User: My target is bacterial ribose 5-phosphate isomerase B: MTPSRIVFATDHAGYPLKETLKQYLQDKGVDIVDTGAFSEDVVDYPEIMRKGAAAVLEYGCLGIFLGGSGNGEAIAANKVSGIRAAVVWSEETAKLARAHNDANVMCLGGRLIDPDMAKKCSDVFLSTAFEGGRHEKRVKDLE
My starting binder is a nanobody: EVQLVESGGGVVQPGGSLRLSCVASRILVSRYNMAWYRQTPGNQRDWLATIRDDGRTYYADSVKGRFTVSRDNAKNTVYLQMNSLRPEDTALYYCRDLFNDYWGQGTLVTVSS
Where does it sit?

Expert: It covers target L57, E58, Y59 and G60, where a helix runs into a loop, and reaches target R5 and D102. Numbering is sequential along each chain, not by an antibody scheme. All structures and outcomes here are computed, not measured.

User: Binder R52 hydrogen-bonds to the backbone of target G60, F99 rests on target T2 and P3, and N100 has no steady contact. Estimate whether R52Q, F99Q and N100R together improve, impair or maintain binding.

Expert: They likely improve it, and this variant becomes the parent sequence. Q52 keeps the bond without the charge, Q99 only grazes target P3 and R5, and R100 finds no lasting partner. These contacts don't explain the gain.

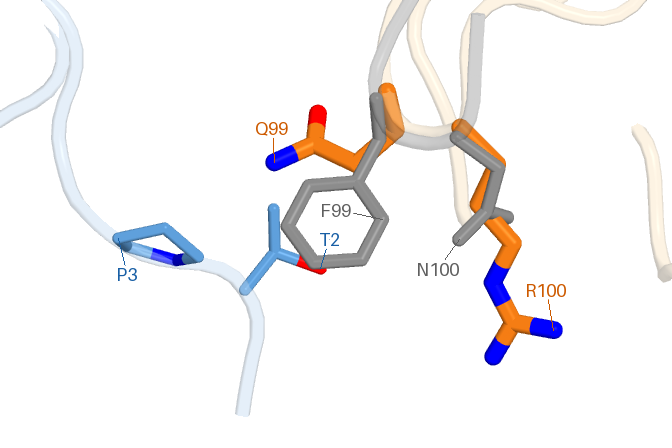
F99Q and N100R near target T2 and P3, with old side chains gray, new ones orange and target residues blue. Each close-up shows one of several predicted models, with close polar atoms joined by dashes; only those that persist from model to model count as bonds in the text.

User: Does Q52K with R100N tighten or loosen the modelled complex? Of the two, only Q52 holds the target, at G60.

Expert: It loosens the modelled complex. K52 still touches G60 but loses the hydrogen bond, which may outweigh a new one from binder K64 to target S81. R100N could also contribute.

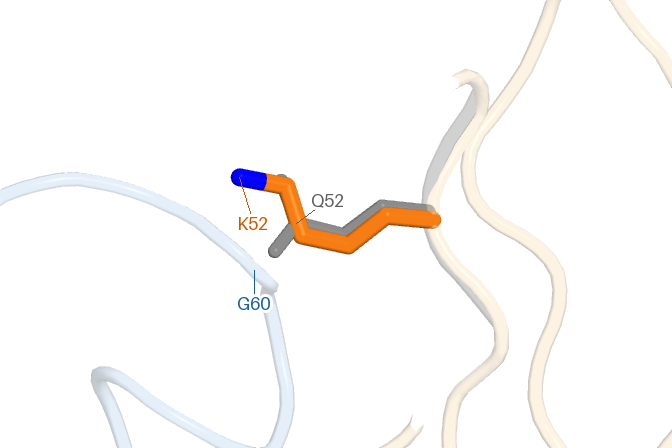
Q52K beside target G60.

User: Binder T50 hydrogen-bonds to the backbone of target E58, and Y58 now lies against target L57 and G82. Does T50V with Y58F improve recognition?

Expert: No, predicted recognition worsens sharply, with no reliable pose. Each mutation removes a hydroxyl. Threonine's probably matters more, since valine's side chain cannot make that bond.

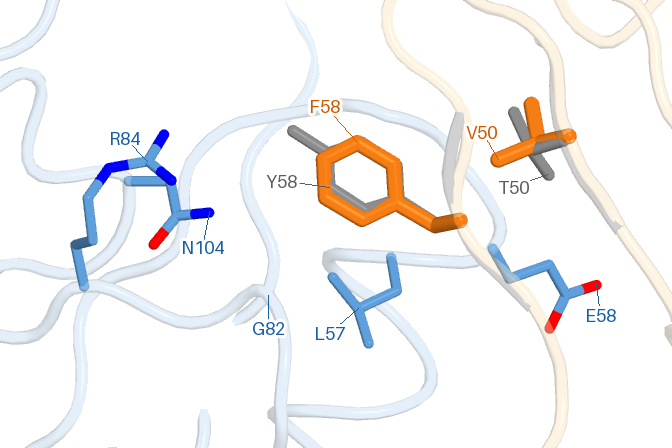
T50V and Y58F overlaid on the parent pose, near target L57, E58 and G82.

User: I'm considering ordering Y32F with T50I. Binder Y32 has no steady contact, while T50 bonds to target E58. Better or worse than the parent sequence?

Expert: Far worse in the prediction, which cannot place the binder with confidence. Isoleucine also lacks the hydroxyl, again suggesting a need for T50, though Y32F isn't cleared.

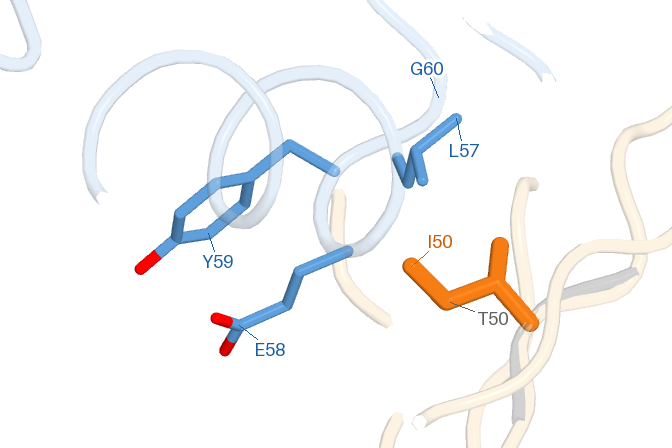
T50I overlaid on the parent pose, near target L57 to G60.

User: Binder Y58 leans on target L57 and G82, and R96 forms a salt bridge with target E58. Statement: Y58R with R96M would impair recognition. True?

Expert: True, predicted recognition falls steeply, and no clear pose emerges. Neutral methionine cannot form the salt bridge, plausibly leaving the target's carboxylate poorly compensated.

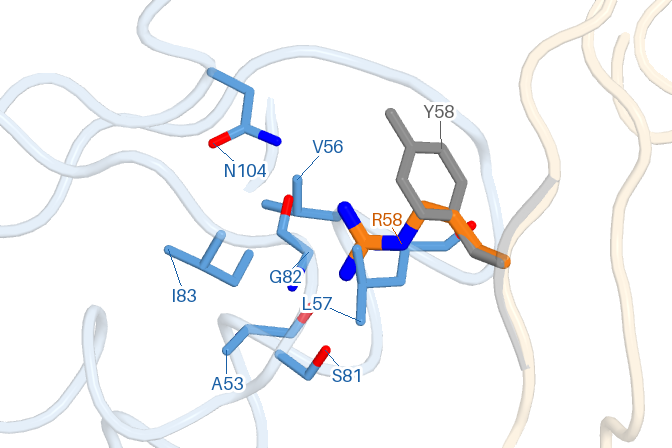
Y58R overlaid on the parent pose, near target L57 and G82.

User: Binder R56 pairs with target D102, near the like-charged target R84. Binder L98 touches target Y59 and bonds through its backbone to target R5. Should I expect R56I with L98M to boost binding?

Expert: No, expect a large decline and an uncertain pose. Losing the salt bridge may cost more than easing the repulsion saves, though methionine may also fit poorly.

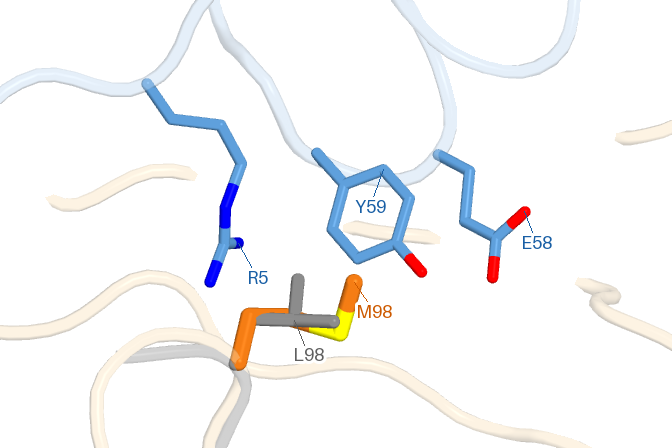
L98M overlaid on the parent pose, near target R5 and Y59.

User: Binder N33 hydrogen-bonds to the backbone of target Y59 and G60, and Q99 brushes target P3 and R5. Estimate the effect of N33H with Q99N.

Expert: It likely impairs binding severely. H33 touches and bonds to G60 but loses the Y59 bond, and N99 has no steady contact. The larger ring may sit awkwardly against this backbone.

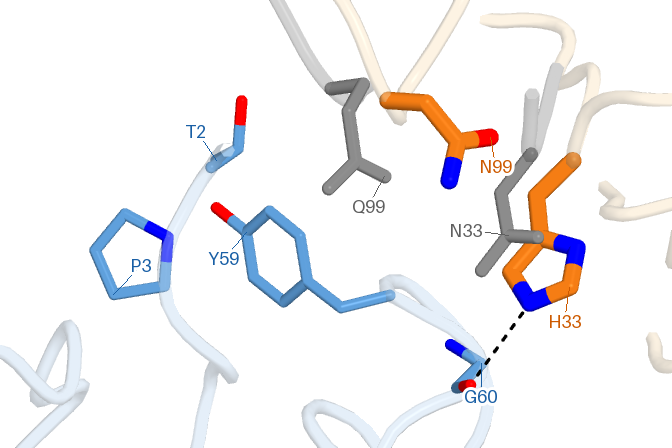
N33H and Q99N with target T2, P3, Y59 and G60.

User: Binder R56 bridges to target D102, and Y58 covers target L57 and G82. Does R56K with Y58V tighten or loosen the complex?

Expert: The modelled complex loosens greatly, leaving no dependable pose. Lysine keeps the charge but may lack arginine's reach, and the short, branched valine may cover L57 poorly.

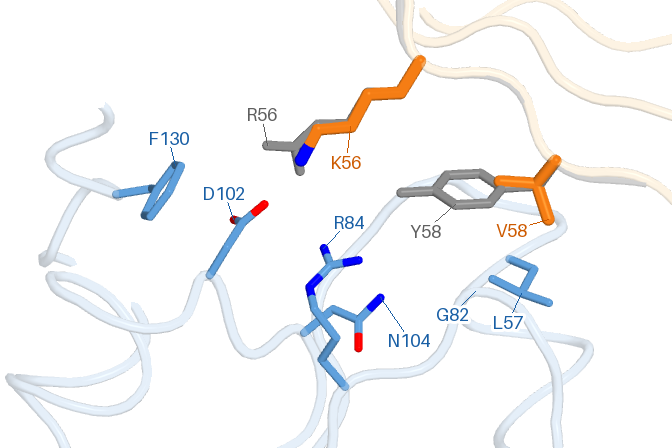
R56K and Y58V overlaid on the parent pose, near target L57, R84 and D102.

User: Binder N33 and T50 hold the target backbone from E58 to G60, and L98 meets target R5 and Y59. Do N33Q, T50L and L98D confer improved recognition?

Expert: No, computed recognition is far worse, and the pose is unresolved. Plausible causes include the lost hydroxyl, an overlong amide and a charge against the ring of target Y59.

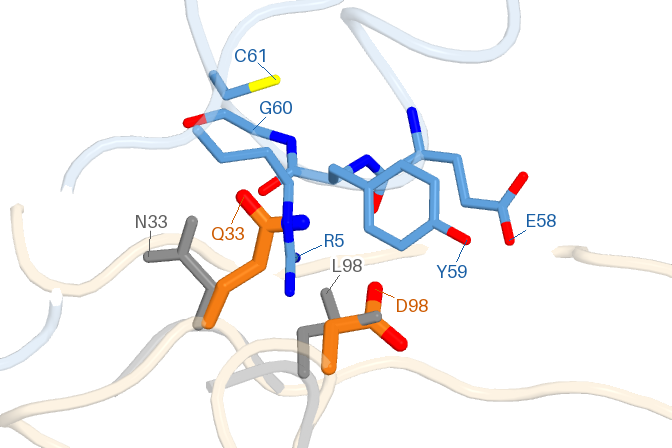
L98D and N33Q overlaid on the parent pose, near target R5, Y59 and G60.

User: Binder Y32 lacks a steady partner, Y58 contacts target L57 and G82, and R96 pairs with target E58. If I order Y32L, Y58R and R96K together, is binding better or worse?

Expert: Much worse, as predicted without any trustworthy pose. Lysine may not reproduce arginine's geometry at E58, but Y58R could equally be responsible.

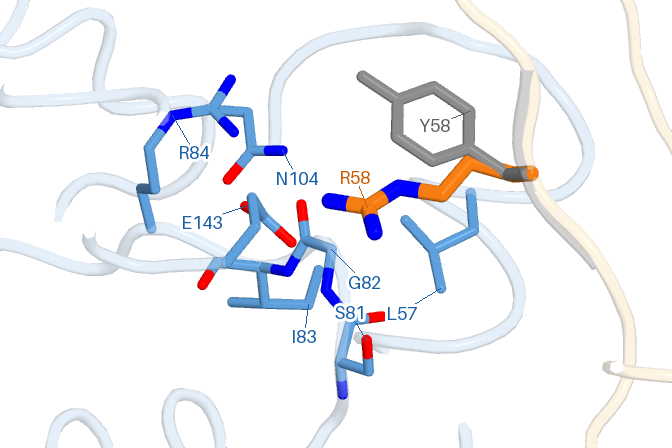
Y58R overlaid on the parent pose, near target L57, G82 and R84.

User: Statement: Y32W with R96N would impair recognition. Of the old residues, only R96 engages the target, at E58. True?

Expert: True, the predicted loss is large, and the binder's placement is unclear. Binder Y58 is intact in this trial, which strengthens the case for the salt bridge, although tryptophan's bulk might also hurt.

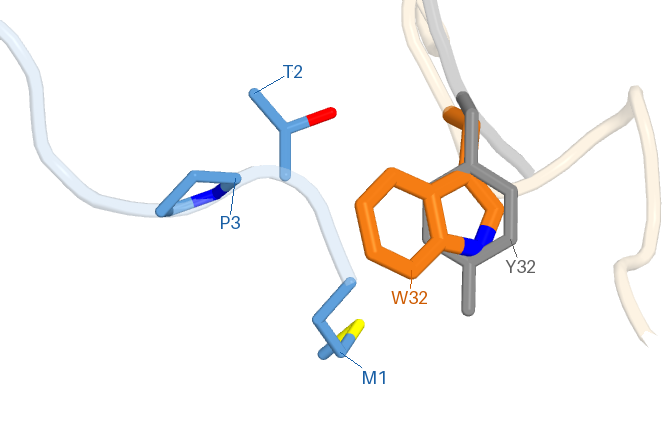
Y32W with target M1, T2 and P3.

User: Should I expect a boost from Y58I with R96Y? They replace the binder's ring on target L57 and G82 and its charge at target E58.

Expert: No, expect a steep decline, with no settled pose. Every variant so far lacking R96 fares badly, suggesting it is an anchor, though none changes it alone.

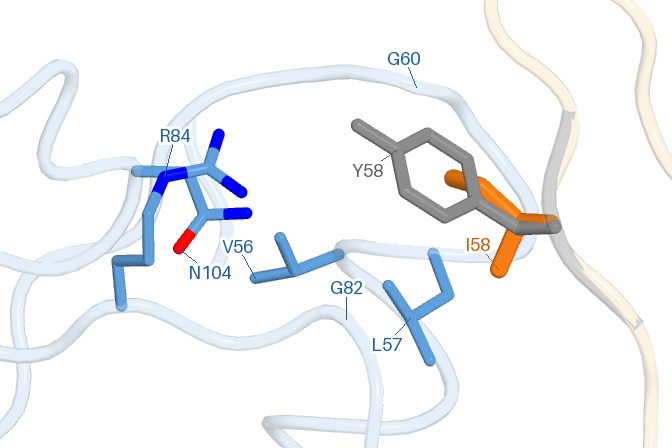
Y58I overlaid on the parent pose, near target L57 and G82.

User: Binder Y58 sits on target L57 and G82, while Q99 skims target P3 and R5. Estimate what Y58Q with Q99A does to binding.

Expert: It likely maintains binding, and the parent sequence stays. Q58 still touches L57, and A99 grazes target T2, P3 and R5. Binder K64 gains a bond to target S81, while binder R56 nears the like-charged target R98. Binder position 58 apparently can do without a ring.

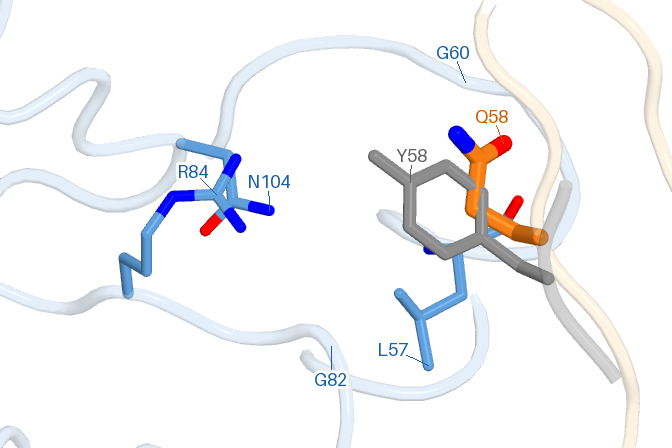
Y58Q near target L57 and G82.

User: Binder L28 and Y32, in CDR1, make no steady target contact. Does L28D with Y32V tighten or loosen the complex?

Expert: It tightens the modelled complex, and both mutations join the parent sequence. Neither new residue has a steady contact either, so the effect may be indirect, perhaps through loop shape.

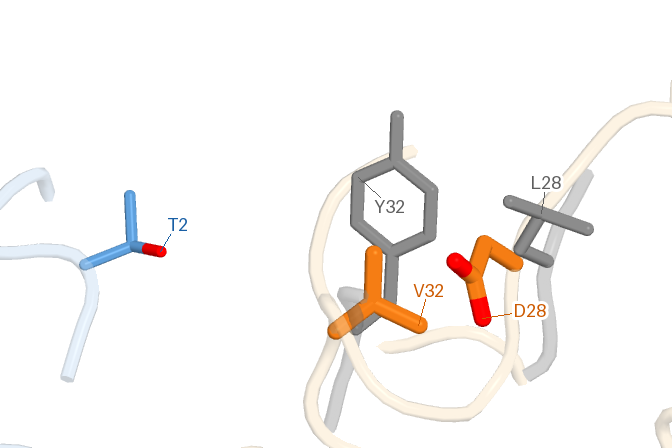
L28D and Y32V with target T2.

User: Binder N33 bonds to target Y59 and G60, and L98 meets target R5 and Y59. Does N33T with L98T improve recognition?

Expert: No, predicted recognition is about the same, so neither is kept. T98 preserves both contacts, while T33 only brushes target E58 to G60. Binder T50 gains a bond to the backbone of target L57, possibly offsetting those lost.

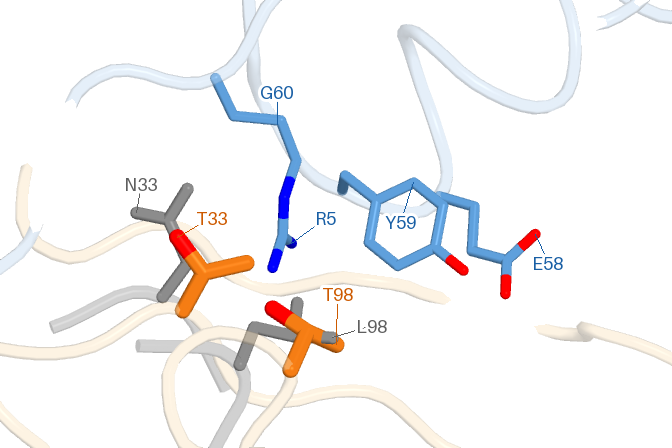
N33T and L98T near target R5, Y59 and G60.

User: I might order D54G with L98V. Binder D54 has no steady partner, and L98 contacts target R5 and Y59. Better or worse?

Expert: Better; predicted binding improves, and both enter the parent sequence. V98 keeps leucine's contacts, and G54 has no steady ones. Binder T50 adds a bond to the backbone of target L57, and binder R56 a salt bridge to target E136. Glycine may let CDR2 settle closer, or the smaller valine may ease the fit.

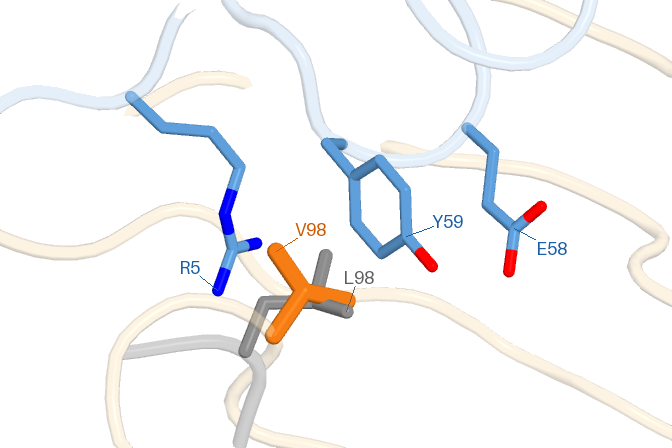
L98V near target R5, E58 and Y59.

User: Binder N33 holds target Y59 and G60, Y58 meets target L57 and G82, and V98 meets target R5 and Y59. Statement: N33L, Y58R and V98P would impair recognition. True?

Expert: True, computed recognition drops heavily, without a credible pose. Leucine cannot make asparagine's side-chain bonds, proline may distort the backbone facing R5, and arginine may be repelled by target R84.

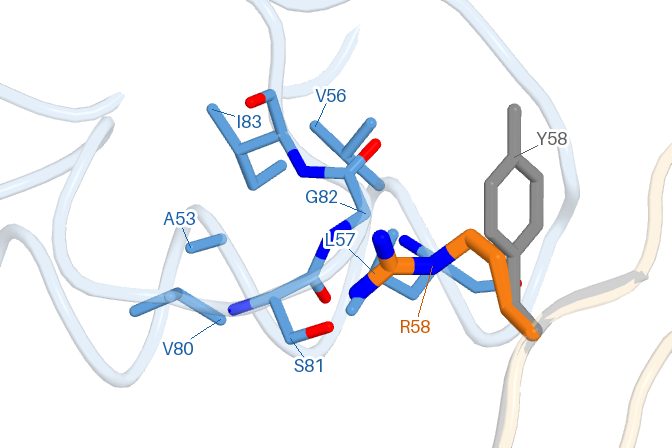
Y58R overlaid on the parent pose, near target L57, S81 and G82.

User: Which design is best overall?

Expert: The one carrying L28D, Y32V, R52Q, D54G, L98V, F99Q and N100R. It is predicted to bind far better than the start, with a confidently modelled interface: EVQLVESGGGVVQPGGSLRLSCVASRIDVSRVNMAWYRQTPGNQRDWLATIQDGGRTYYADSVKGRFTVSRDNAKNTVYLQMNSLRPEDTALYYCRDVQRDYWGQGTLVTVSS

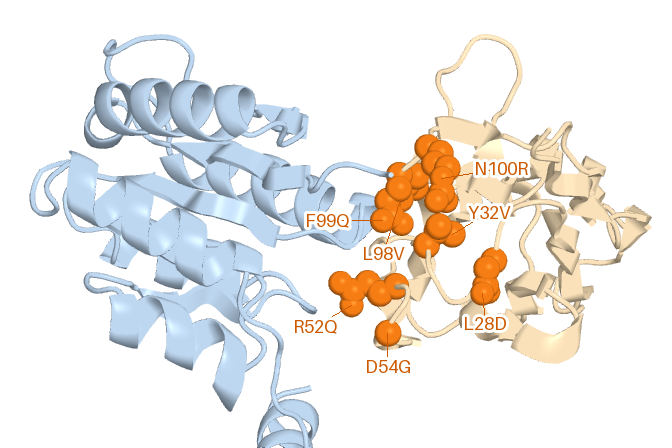
The final complex, target pale blue and binder pale orange, with side chains that differ from the start as orange spheres.

User: What does this target want from a binder?

Expert: The predictions favor surrounding target E58 with the binder's R96 for charge, Y37 and T50 for hydrogen bonds, and W47 for packing. Polar N33 and Q52 on the binder suit the backbone around target G60. Binder R56 pairs with target D102 and E136, while binder K64 and R100 bond to target S81 and T2.

Binder position 58 accepts tyrosine or glutamine against target L57, and position 98 accepts valine, leucine or threonine against target Y59. Positions without steady contacts, such as 28 and 32, also merit exploring.

The predictions disfavor aliphatic replacements for binder T50, replacing R56 or R96, larger residues at 33, arginine at 58, and aspartate, methionine or proline at 98. Every trial combines mutations, so each single-position preference remains an inference.